# A minibinder for a sortilin N-terminal domain-containing protein

The target is a sortilin N-terminal domain-containing protein from Bacillaceae, possibly just one domain of it.

Target sequence: MKKGLMASIITLSLFVISACSNDTDQIDSFMHIHGLEYSQHDESIFLATHMGLINLNEDSWELVGDPEHQHDFMGYTIIDEDLMISSGHPGARSDYVDPLGVIISHDSGETWEPIALYEEVDFHLLHVNEGNQEFMYGIDVYNSNLYRSNNGGYEWEMVDTTGLPGPVASVLSLTSHPQSPDYLLAGTETGLYESSDGGQTWALKENNLSASSFQTLDSDSEDLVAYLFGEKEGLYLSEDFGETWASLNFKVDDDYIMYISNHPTDDEMLVLGSMKQSIYETKDFGKTWEVLAEEGSRKN

Starting binder sequence: MDEDFEDFFRELMEEIYEALENGGSLEELRELSKMLYEFIRTATPEDKRRYRREIYDLFYILIWARMFYRNKEKKR

Folding the sequences together gives this model.
């Protein structure tokens, strides 16, 4: 270790002590986005981070749940009004063992319990089929395996995969067709891939175009929003589940959108989370945008 | 515990960060990514838990770096 690193550690420690006053306990910054979802109760946003789940409200940003349930969430998704599912790592005050496997909350993130693959997997991507929430896919980064559930995340089977351009853990984005849970799209750094057999075999769909994120918009259409890169760059809408794309005229410079959530009842609202920890929201389906956070810092 | 794992992982981390600081080539970044993946694949569950944050940071940093270099080479 170099002397500069040691000095930085000491300075950071002093700065942290000063920043922990009661008047500065309001949440106005975060380090990493691990998930981003509109609440199903109101227009607030749940932000999954390495230090727990944060509720982004117009008035305040507040950490959700008791300290023993404030985990480092990965693959965070809202299934239903109060029902949430995730993977990740136990927080500092948790008695659970790392990794958490698949965890579920029945109270909007206040408490969490493992339901499957405890101590076995860390799903960085966890996808719930929009049309039938019994079907789920998880990408485990510990062993680079694809997993599939058909009973709401309580039982999982490993999928033997072929045809992807690299390890399964290097997949950037994953989605399934709302009316055909066995039909998948995967964004990779070298192209878009598709599977029609639940992820067992993969074929190249586009070699000069890929996606860093996907979001299906509803259960009874083929509408899919994606952040594309390559021959197309920016936020795009497909009305045919990725066969054709129309620009929403939004892109970020030297960054990628890694998370997209659409509002459950207002089809014009989207919220985006970027790799550089910025958060963007539209309330008119991309005509105008508001920056909610810039590089991990809340915007007023 | 597995002190050979810790020493090797630290050296791999340093190689990755050095390549990122010096603007490593796309080929070099791909090779480092393969080394990291193979290293993780052969690690014990305990070692993966102990270094989970570092592993995630390196894994995603390398993916992002390769995507960034590819975008710089795209045609106008």
């Amino acid at each position: 270790m170099k002397k500069g690193l040691m000095a930085s550690i000491i300075t950071l420690s002093l700065f942290v002590i000063s920043a922990c006053s009661n008047d500065t306990d309001q949440i106005d910054s975060f380090m990493h986005i691990h998930g981003l979802e509109y609440s199903q109760h109101d227009e607030s946003i749940f932000l999954a981070t390495h230090m727990g789940l944060i509720n982004l409200n117009e008035d305040s940003w507040e950490l959700v749940g008791d300290p023993e349930h404030q985990h480092d969430f990965m693959g965070y998704t809202i299934i239903d009004e109060d029902l949430m599912i995730s993977s990740g790592h136990p927080g500092a005050r948790s008695d659970y063992v790392d990794p958490l496997g698949v965890i579920i909350s029945h109270d909007s993130g206040e408490t969490w319990e493992p339901i499957a693959l405890y101590e076995e997997v860390d799903f960085h991507l966890l996808h719930v089929n929009e049309g039938n929430q019994e079907f789920m896919y998880g990408i485990d980064v510990y062993n680079s395996n694809l997993y599939r559930s058909n009973n709401g995340g309580y039982e999982w089977e490993m999928v033997d995969t072929t045809g992807l351009p690299g390890p399964v853990a290097s997949v950037l984005s994953l989605t399934s067709h709302p009316q055909s849970p066995d039909y998948l799209l995967a964004g990779t750094e070298t192209g878009l891939y598709e599977s029609s057999d639940g992820g067992q075999t993969w074929a190249l769909k586009e070699n000069n175009l890929s996606a860093s994120s996907f979001q299906t918009l509803d259960s009874d259409s083929e509408d899919l929003v994606a952040y594309l890169f390559g021959e197309k760059e920016g936020l795009y809408l497909s009305e045919d589940f990725g066969e054709t794309w129309a620009s929403l005229n939004f892109k970020v410079d030297d960054d990628y959108i890694m998370y997209i959530s659409n509002h459950p009842t207002d089809d014009e609202m989207l919220v985006l989370g970027s790799m550089k920890q910025s958060i963007y929201e539209t309330k008119d389906f991309g005509k105008t945008w508001e920056v909610l956070a810039e590089e991990g810092s809340r915007k007023n | 515990m597995d002190e050979d794992f810790e020493d090797f992982f630290r050296e791999l981390m340093e190689e990755i960060y050095e390549a990122l600081e010096n603007g490593g080539s796309l080929e070099e970044l791909r090779e480092l990514s393969k080394m990291l993946y193979e290293f993780i694949r052969t690690a014990t569950p305990e070692d993966k838990r102990r270094y989970r944050r570092e592993i995630y940071d390196l894994f995603y940093i390398l993916i992002w770096a390769r995507m960034f270099y590819r975008n710089k080479e795209k045609k106008r």

Every structure and binding effect described here is a computational prediction, not a measurement.

## Step 1

Problem: In the binder's third helix, Asp57 grazes target His32, Tyr60 hydrogen-bonds to target His124, and Met67 lies against target Leu172, Phe229 and Tyr256. What do the mutations Asp57Asn, Tyr60Glu and Met67Phe do?

Solution: The variant is a poorer predicted binder, so the starting design remains the baseline. No reliable pose emerges. Glutamate may be a poor substitute for an aromatic ring, or rigid phenylalanine may not fit where methionine does.

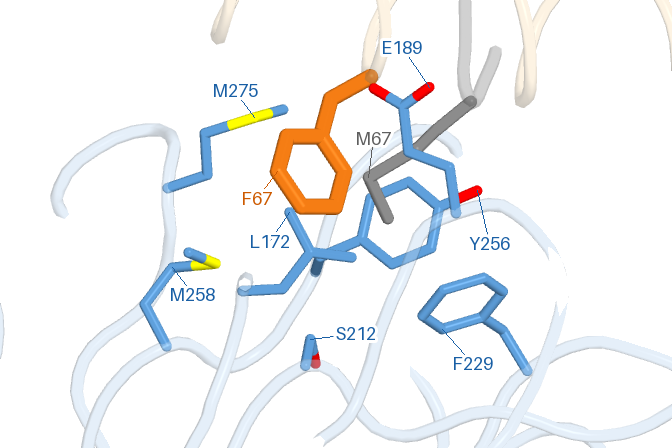
Met67Phe near target Leu172, Phe229 and Tyr256, with the old side chain gray, the new one orange and target residues blue. Each close-up shows one of several predicted models, with close polar atoms joined by dashes; the text goes by what most predictions agree on, which may be fewer bonds.

## Step 2

Problem: On the same helix, Tyr56 touches target His89, His124, Val141 and Tyr142. Trp64 rests on target Met275 and Lys276, and Arg66 forms a salt bridge with target Glu189. How do Tyr56Leu, Trp64Asn and Arg66Tyr fare?

Solution: Predicted affinity is much lower, and the baseline stands. The binder cannot be placed with confidence. Removing two aromatic side chains probably sacrifices too much packing surface.

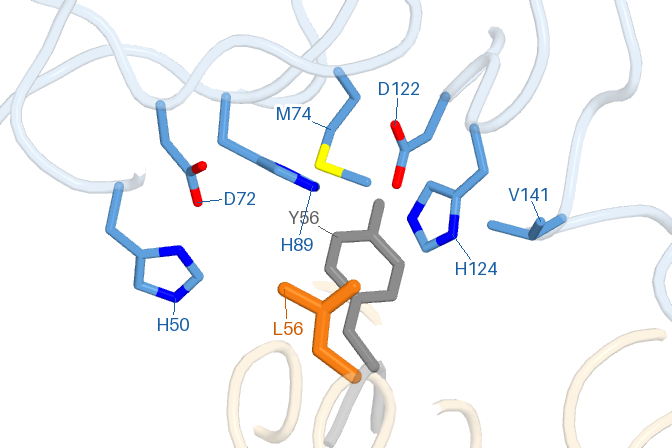
Tyr56Leu with target His89, His124 and Val141.

## Step 3

Problem: Arg66 pairs with target Glu189, Met67 occupies the target's Leu172, Phe229 and Tyr256 patch, and Lys74 has no lasting contact. What follows from Arg66Lys, Met67Asn and Lys74Val?

Solution: The trio badly underperforms in silico and is dropped. Its pose is uncertain. Since lysine preserves the charge at 66, a likelier culprit is the short, polar asparagine facing a hydrophobic patch.

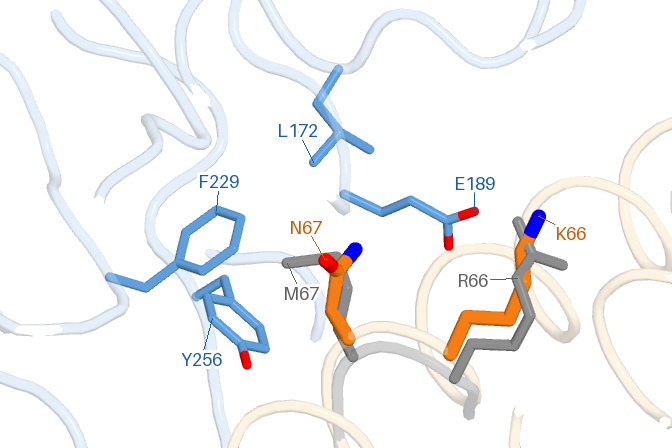
Met67Asn and Arg66Lys with target Leu172, Glu189, Phe229 and Tyr256.

## Step 4

Problem: Arg53, in helix 3, only brushes target His50. What is the effect of Arg53Ala?

Solution: Predicted affinity is essentially unchanged, and the baseline stays. Alanine makes no persistent contact, and binder Asn71 loses its hydrogen bond to target Tyr256. The arginine seems to contribute little.

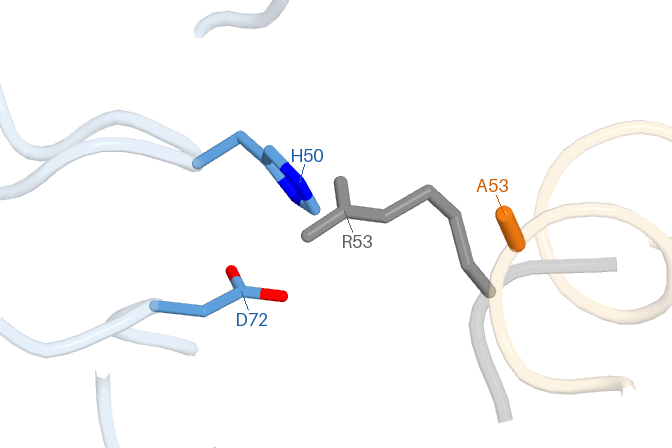
Arg53Ala with target His50 and Asp72.

## Step 5

Problem: Early in helix 3, Arg49 leans on target Asp98, while Arg52 touches target His89 and forms a salt bridge with target Asp72. How does the binder respond to Arg49Val and Arg52Lys?

Solution: The pair is predicted to destabilize the complex and is not kept. No dependable pose results. Valine offers the aspartate no polar partner, and lysine may lack a flat group to lay against the histidine.

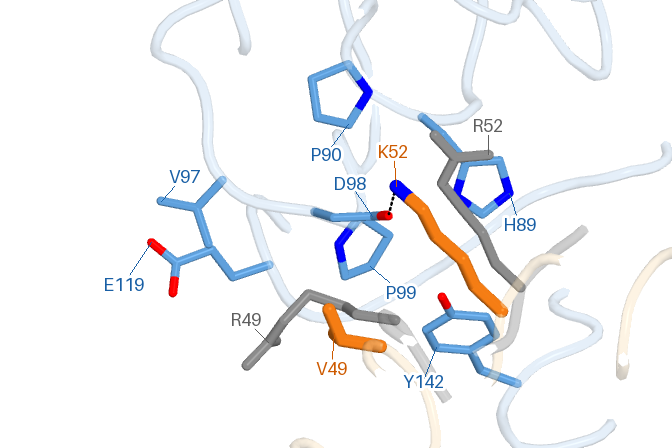
Arg52Lys and Arg49Val with target His89, Asp98 and Tyr142.

## Step 6

Problem: Arg66 both touches target Glu189 and pairs with its charge. What happens with Arg66Leu alone?

Solution: This is a better predicted binder and becomes the baseline. Leucine still rests against Glu189. Binder Tyr60 and Ile63 now touch target Met275, and Tyr60 hydrogen-bonds to its backbone, while binder Arg52 loses its salt bridge to target Asp72.

Exposed salt bridges often add little, because water competes for both charges. Leucine may keep the useful packing while letting the helix settle toward Met275.

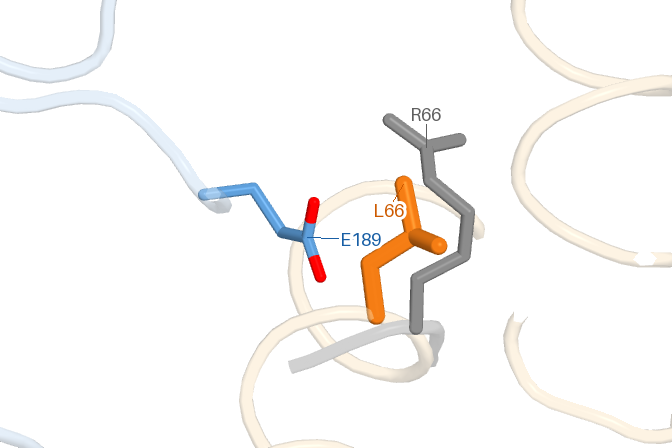
Arg66Leu beside target Glu189.

## Step 7

Problem: Arg52 now contacts target His89 and Asp98, and Tyr60 engages target Met275. Arg70, late in helix 3, hydrogen-bonds to the backbone of target Glu189 and Asn207. What comes of Arg52Lys, Tyr60Pro and Arg70Ala?

Solution: Predicted affinity falls sharply, leaving the baseline in place. The modelled placement is unreliable. Proline is the leading suspect, since it removes the ring and breaks backbone hydrogen bonding in mid-helix.

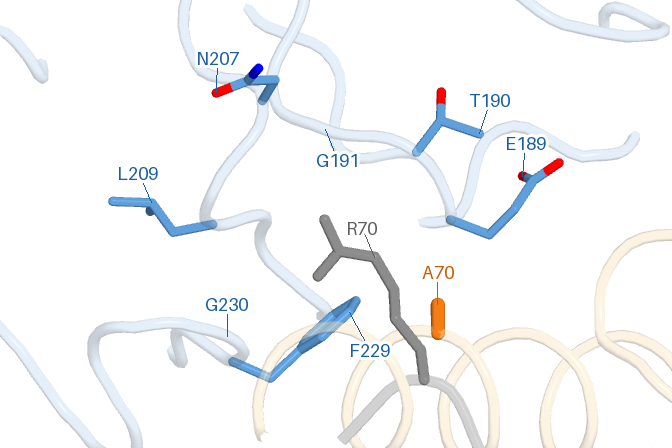
Arg70Ala with target Glu189, Thr190, Asn207 and Phe229.

## Step 8

Problem: Arg52 lies against target His89 and forms a salt bridge with target Asp98. Phe59, on the same helix, currently has no steady partner. Where do Arg52His and Phe59Thr lead?

Solution: The variant outperforms the baseline in silico, and both mutations carry forward. His52 keeps the His89 contact without the salt bridge, and Thr59 remains unengaged. Binder Ile40 gains contact with target Tyr142, while binder Tyr56 leaves target His124. A compact ring may suit His89, or shedding an idle phenylalanine may help; the two effects cannot be separated.

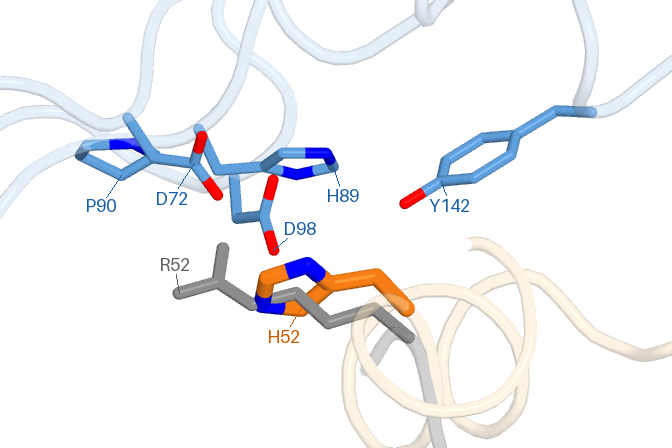
Arg52His with target Asp72, His89 and Asp98.

## Step 9

Problem: Pro45, near the start of helix 3, has no stable contact, and Arg49 touches target Asp98. Trp64 now lies among target Ser8, Leu12, Asp254, Asp255, Tyr256 and Met275. What do Pro45Met, Arg49Ser and Trp64Tyr bring?

Solution: Together they are predicted to stabilize the complex, giving a new baseline. Met45 reaches target Pro99, Glu120 and Tyr142, and Ser49 hydrogen-bonds to Asp98. Tyr64 touches target Ile9, Tyr256, Met275 and Lys276 and hydrogen-bonds to the Asp254 backbone. Added packing and well-placed hydroxyls could each contribute.

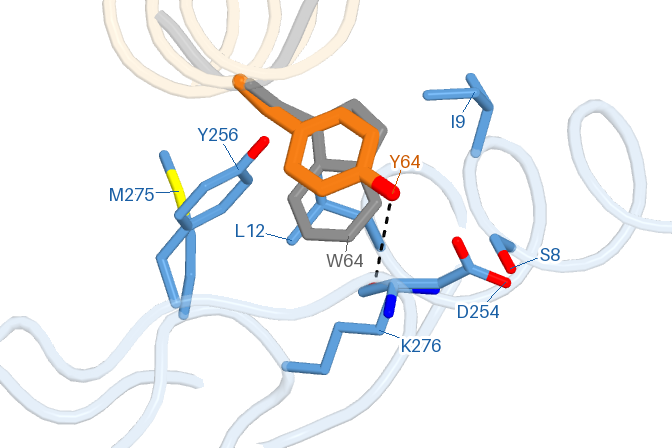
Trp64Tyr with target Ile9, Leu12, Asp254, Tyr256 and Met275.

## Step 10

Problem: His52 touches target His89, and Tyr56 now rests on target His32, His34 and Met74. Met67 covers target Leu172, Phe229, Tyr256, Met258 and Met275. What is the result of His52Lys, Tyr56Ser and Met67Ile?

Solution: This is a far poorer predicted binder, and the baseline holds. The binder shifts position. Lys52 turns toward target Asp98, Pro99 and Tyr142, Ser56 hydrogen-bonds to target His89, Asp122 and His124, and Ile67 retains only Leu172 and Tyr256. The new hydrogen bonds apparently cannot replace the packing of the lost rings.

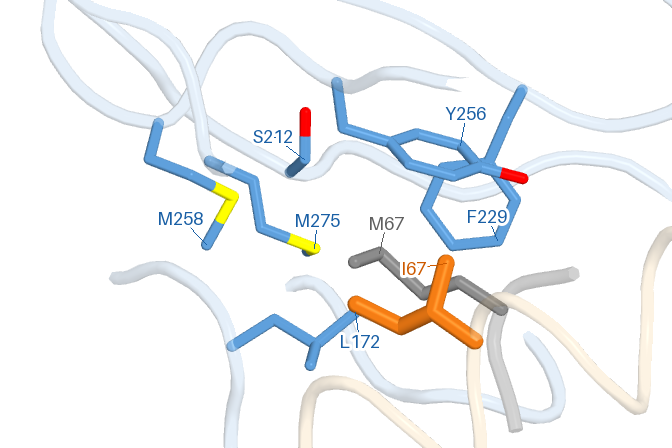
Met67Ile with target Leu172, Phe229, Tyr256 and Met258.

## Step 11

Problem: Arg41, in helix 2, touches target Asn143. In helix 3, His52 meets target His89, and Phe68 meets target Leu5. How do Arg41Leu, His52Tyr and Phe68Tyr compare with the baseline?

Solution: They perform about equally in silico and are not adopted. Each new residue keeps its predecessor's partners. Binder Tyr64 gains a hydrogen bond to target Ser8, but binder Ile40 loses contact with target Tyr142. Such small gains and losses may cancel.

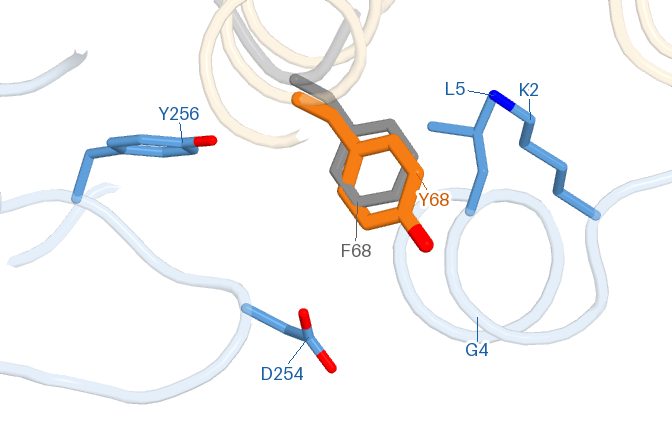
Phe68Tyr with target Leu5 and Tyr256.

## Step 12

Problem: In helix 3, Lys48 hydrogen-bonds to target Asn143 and the backbone of target Tyr142. Ile55 just reaches Tyr142, and Ile61 lies on target Ile9. What do Lys48Glu, Ile55Phe and Ile61Val do?

Solution: They are predicted to destabilize the complex severely, so the baseline is retained. No trustworthy pose is found. Glutamate cannot donate hydrogen bonds as lysine does, and it brings negative charge to an acidic target. Crowding at 55 or thinner packing at 61 could also matter.

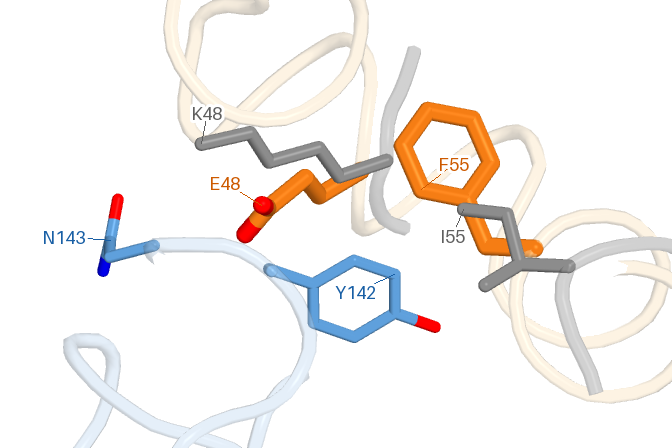
Lys48Glu and Ile55Phe with target Tyr142 and Asn143.

## Step 13

Problem: Tyr37, in helix 2, sits against target Val141, Pro167, Ala169 and Ser170. What does removing its hydroxyl with Tyr37Phe do?

Solution: Predicted affinity stays about level, and the baseline keeps its tyrosine. Phenylalanine holds all those partners except Val141, which suggests that the ring matters more than the hydroxyl.

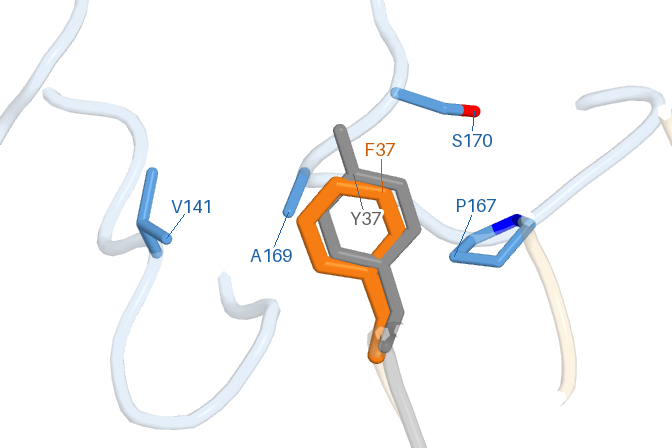
Tyr37Phe with target Val141, Pro167, Ala169 and Ser170.

## Step 14

Problem: Glu21, in helix 1, skims target Lys2. Lys75, at the end of helix 3, forms a salt bridge with target Glu233 but also lies near target Lys251. How do Glu21Met and Lys75Glu fare?

Solution: The variant is a comparable predicted binder, and neither mutation is kept. Met21 settles on target Met6, while Glu75 sits near the like-charged Glu233. The packing gain may offset the lost salt bridge, or both sites may matter little.

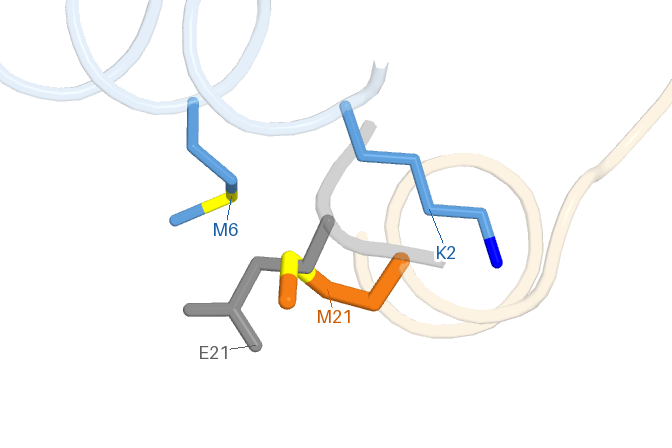
Glu21Met with target Lys2 and Met6.

## Step 15

Problem: Met67 fills the patch around target Leu172, Phe229 and Tyr256. Arg70 hydrogen-bonds to the backbone of target Glu189, Thr190 and Asn207, and Lys74 hydrogen-bonds to target Asn208. What follows from Met67Ile, Arg70Ala and Lys74Ala?

Solution: Predicted affinity is higher, and all three mutations enter the baseline. Ile67 touches Leu172, Phe229 and Tyr256. The alanines give up the hydrogen bonds but keep packing, Ala70 against Glu189 and Phe229, and Ala74 against target Gly230. In helix 2, binder Leu26 gains contact with Glu189, and binder Arg30 with target Pro165 and Thr190.

Shorter side chains may let both helices sit closer. The result also suggests that the companion mutations caused the predicted losses in steps 7 and 10.

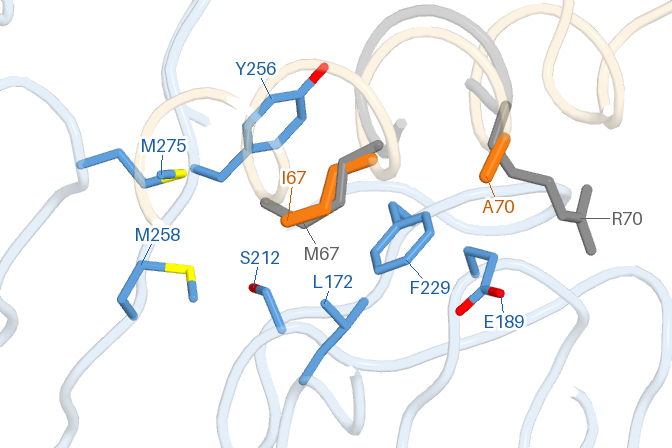
Met67Ile and Arg70Ala with target Leu172, Glu189, Phe229 and Tyr256.

## What the predictions favor

The best design combines the mutations from steps 6, 8, 9 and 15. It is a far better predicted binder than the start, with a confidently modelled interface.

Final binder sequence: MDEDFEDFFRELMEEIYEALENGGSLEELRELSKMLYEFIRTATMEDKSRYHREIYDLTYILIYALIFYANKEAKR

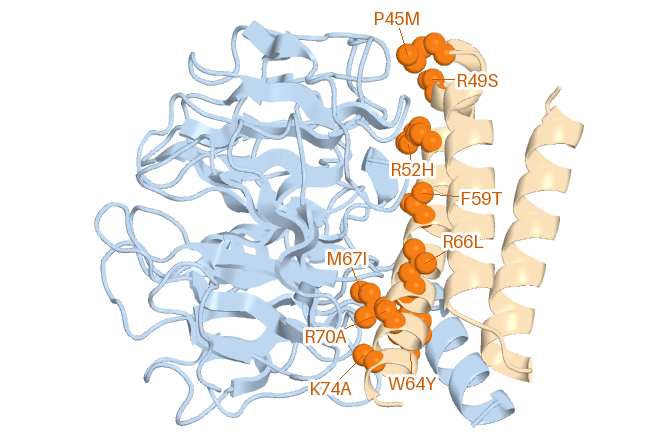
The final complex, with the target pale blue, the binder pale orange and side chains that differ from the start as orange spheres.

Helix 3 carries most of the interface. The predictions favor aromatic rings at binder positions 56, 60 and 64, facing the target's His32, His34, Met74, Met275 and Tyr256. They favor aliphatic residues at 63 and 67 around target Leu172, with 67 also reaching Phe229. Leucine is preferred to arginine at 66, and alanine suffices at 70 and 74.

Earlier in that helix, the favored arrangement has methionine at 45, a hydrogen-bond donor at 48 for target Tyr142 and Asn143, serine at 49 for target Asp98, and a ring at 52 against target His89. Helix 2 adds a ring at 37 over target Pro167, while binder Tyr17, Leu20, Ile61 and Phe68 cover the target's N-terminal helix.

The predictions argue against losing the rings at 56, 60 and 64, and against proline in mid-helix, asparagine or phenylalanine at 67, lysine at 52 and glutamate at 48, although each was tried only alongside other mutations. Acidic as this target is, the predictions favor close packing and well-placed hydrogen bonds over keeping every salt bridge.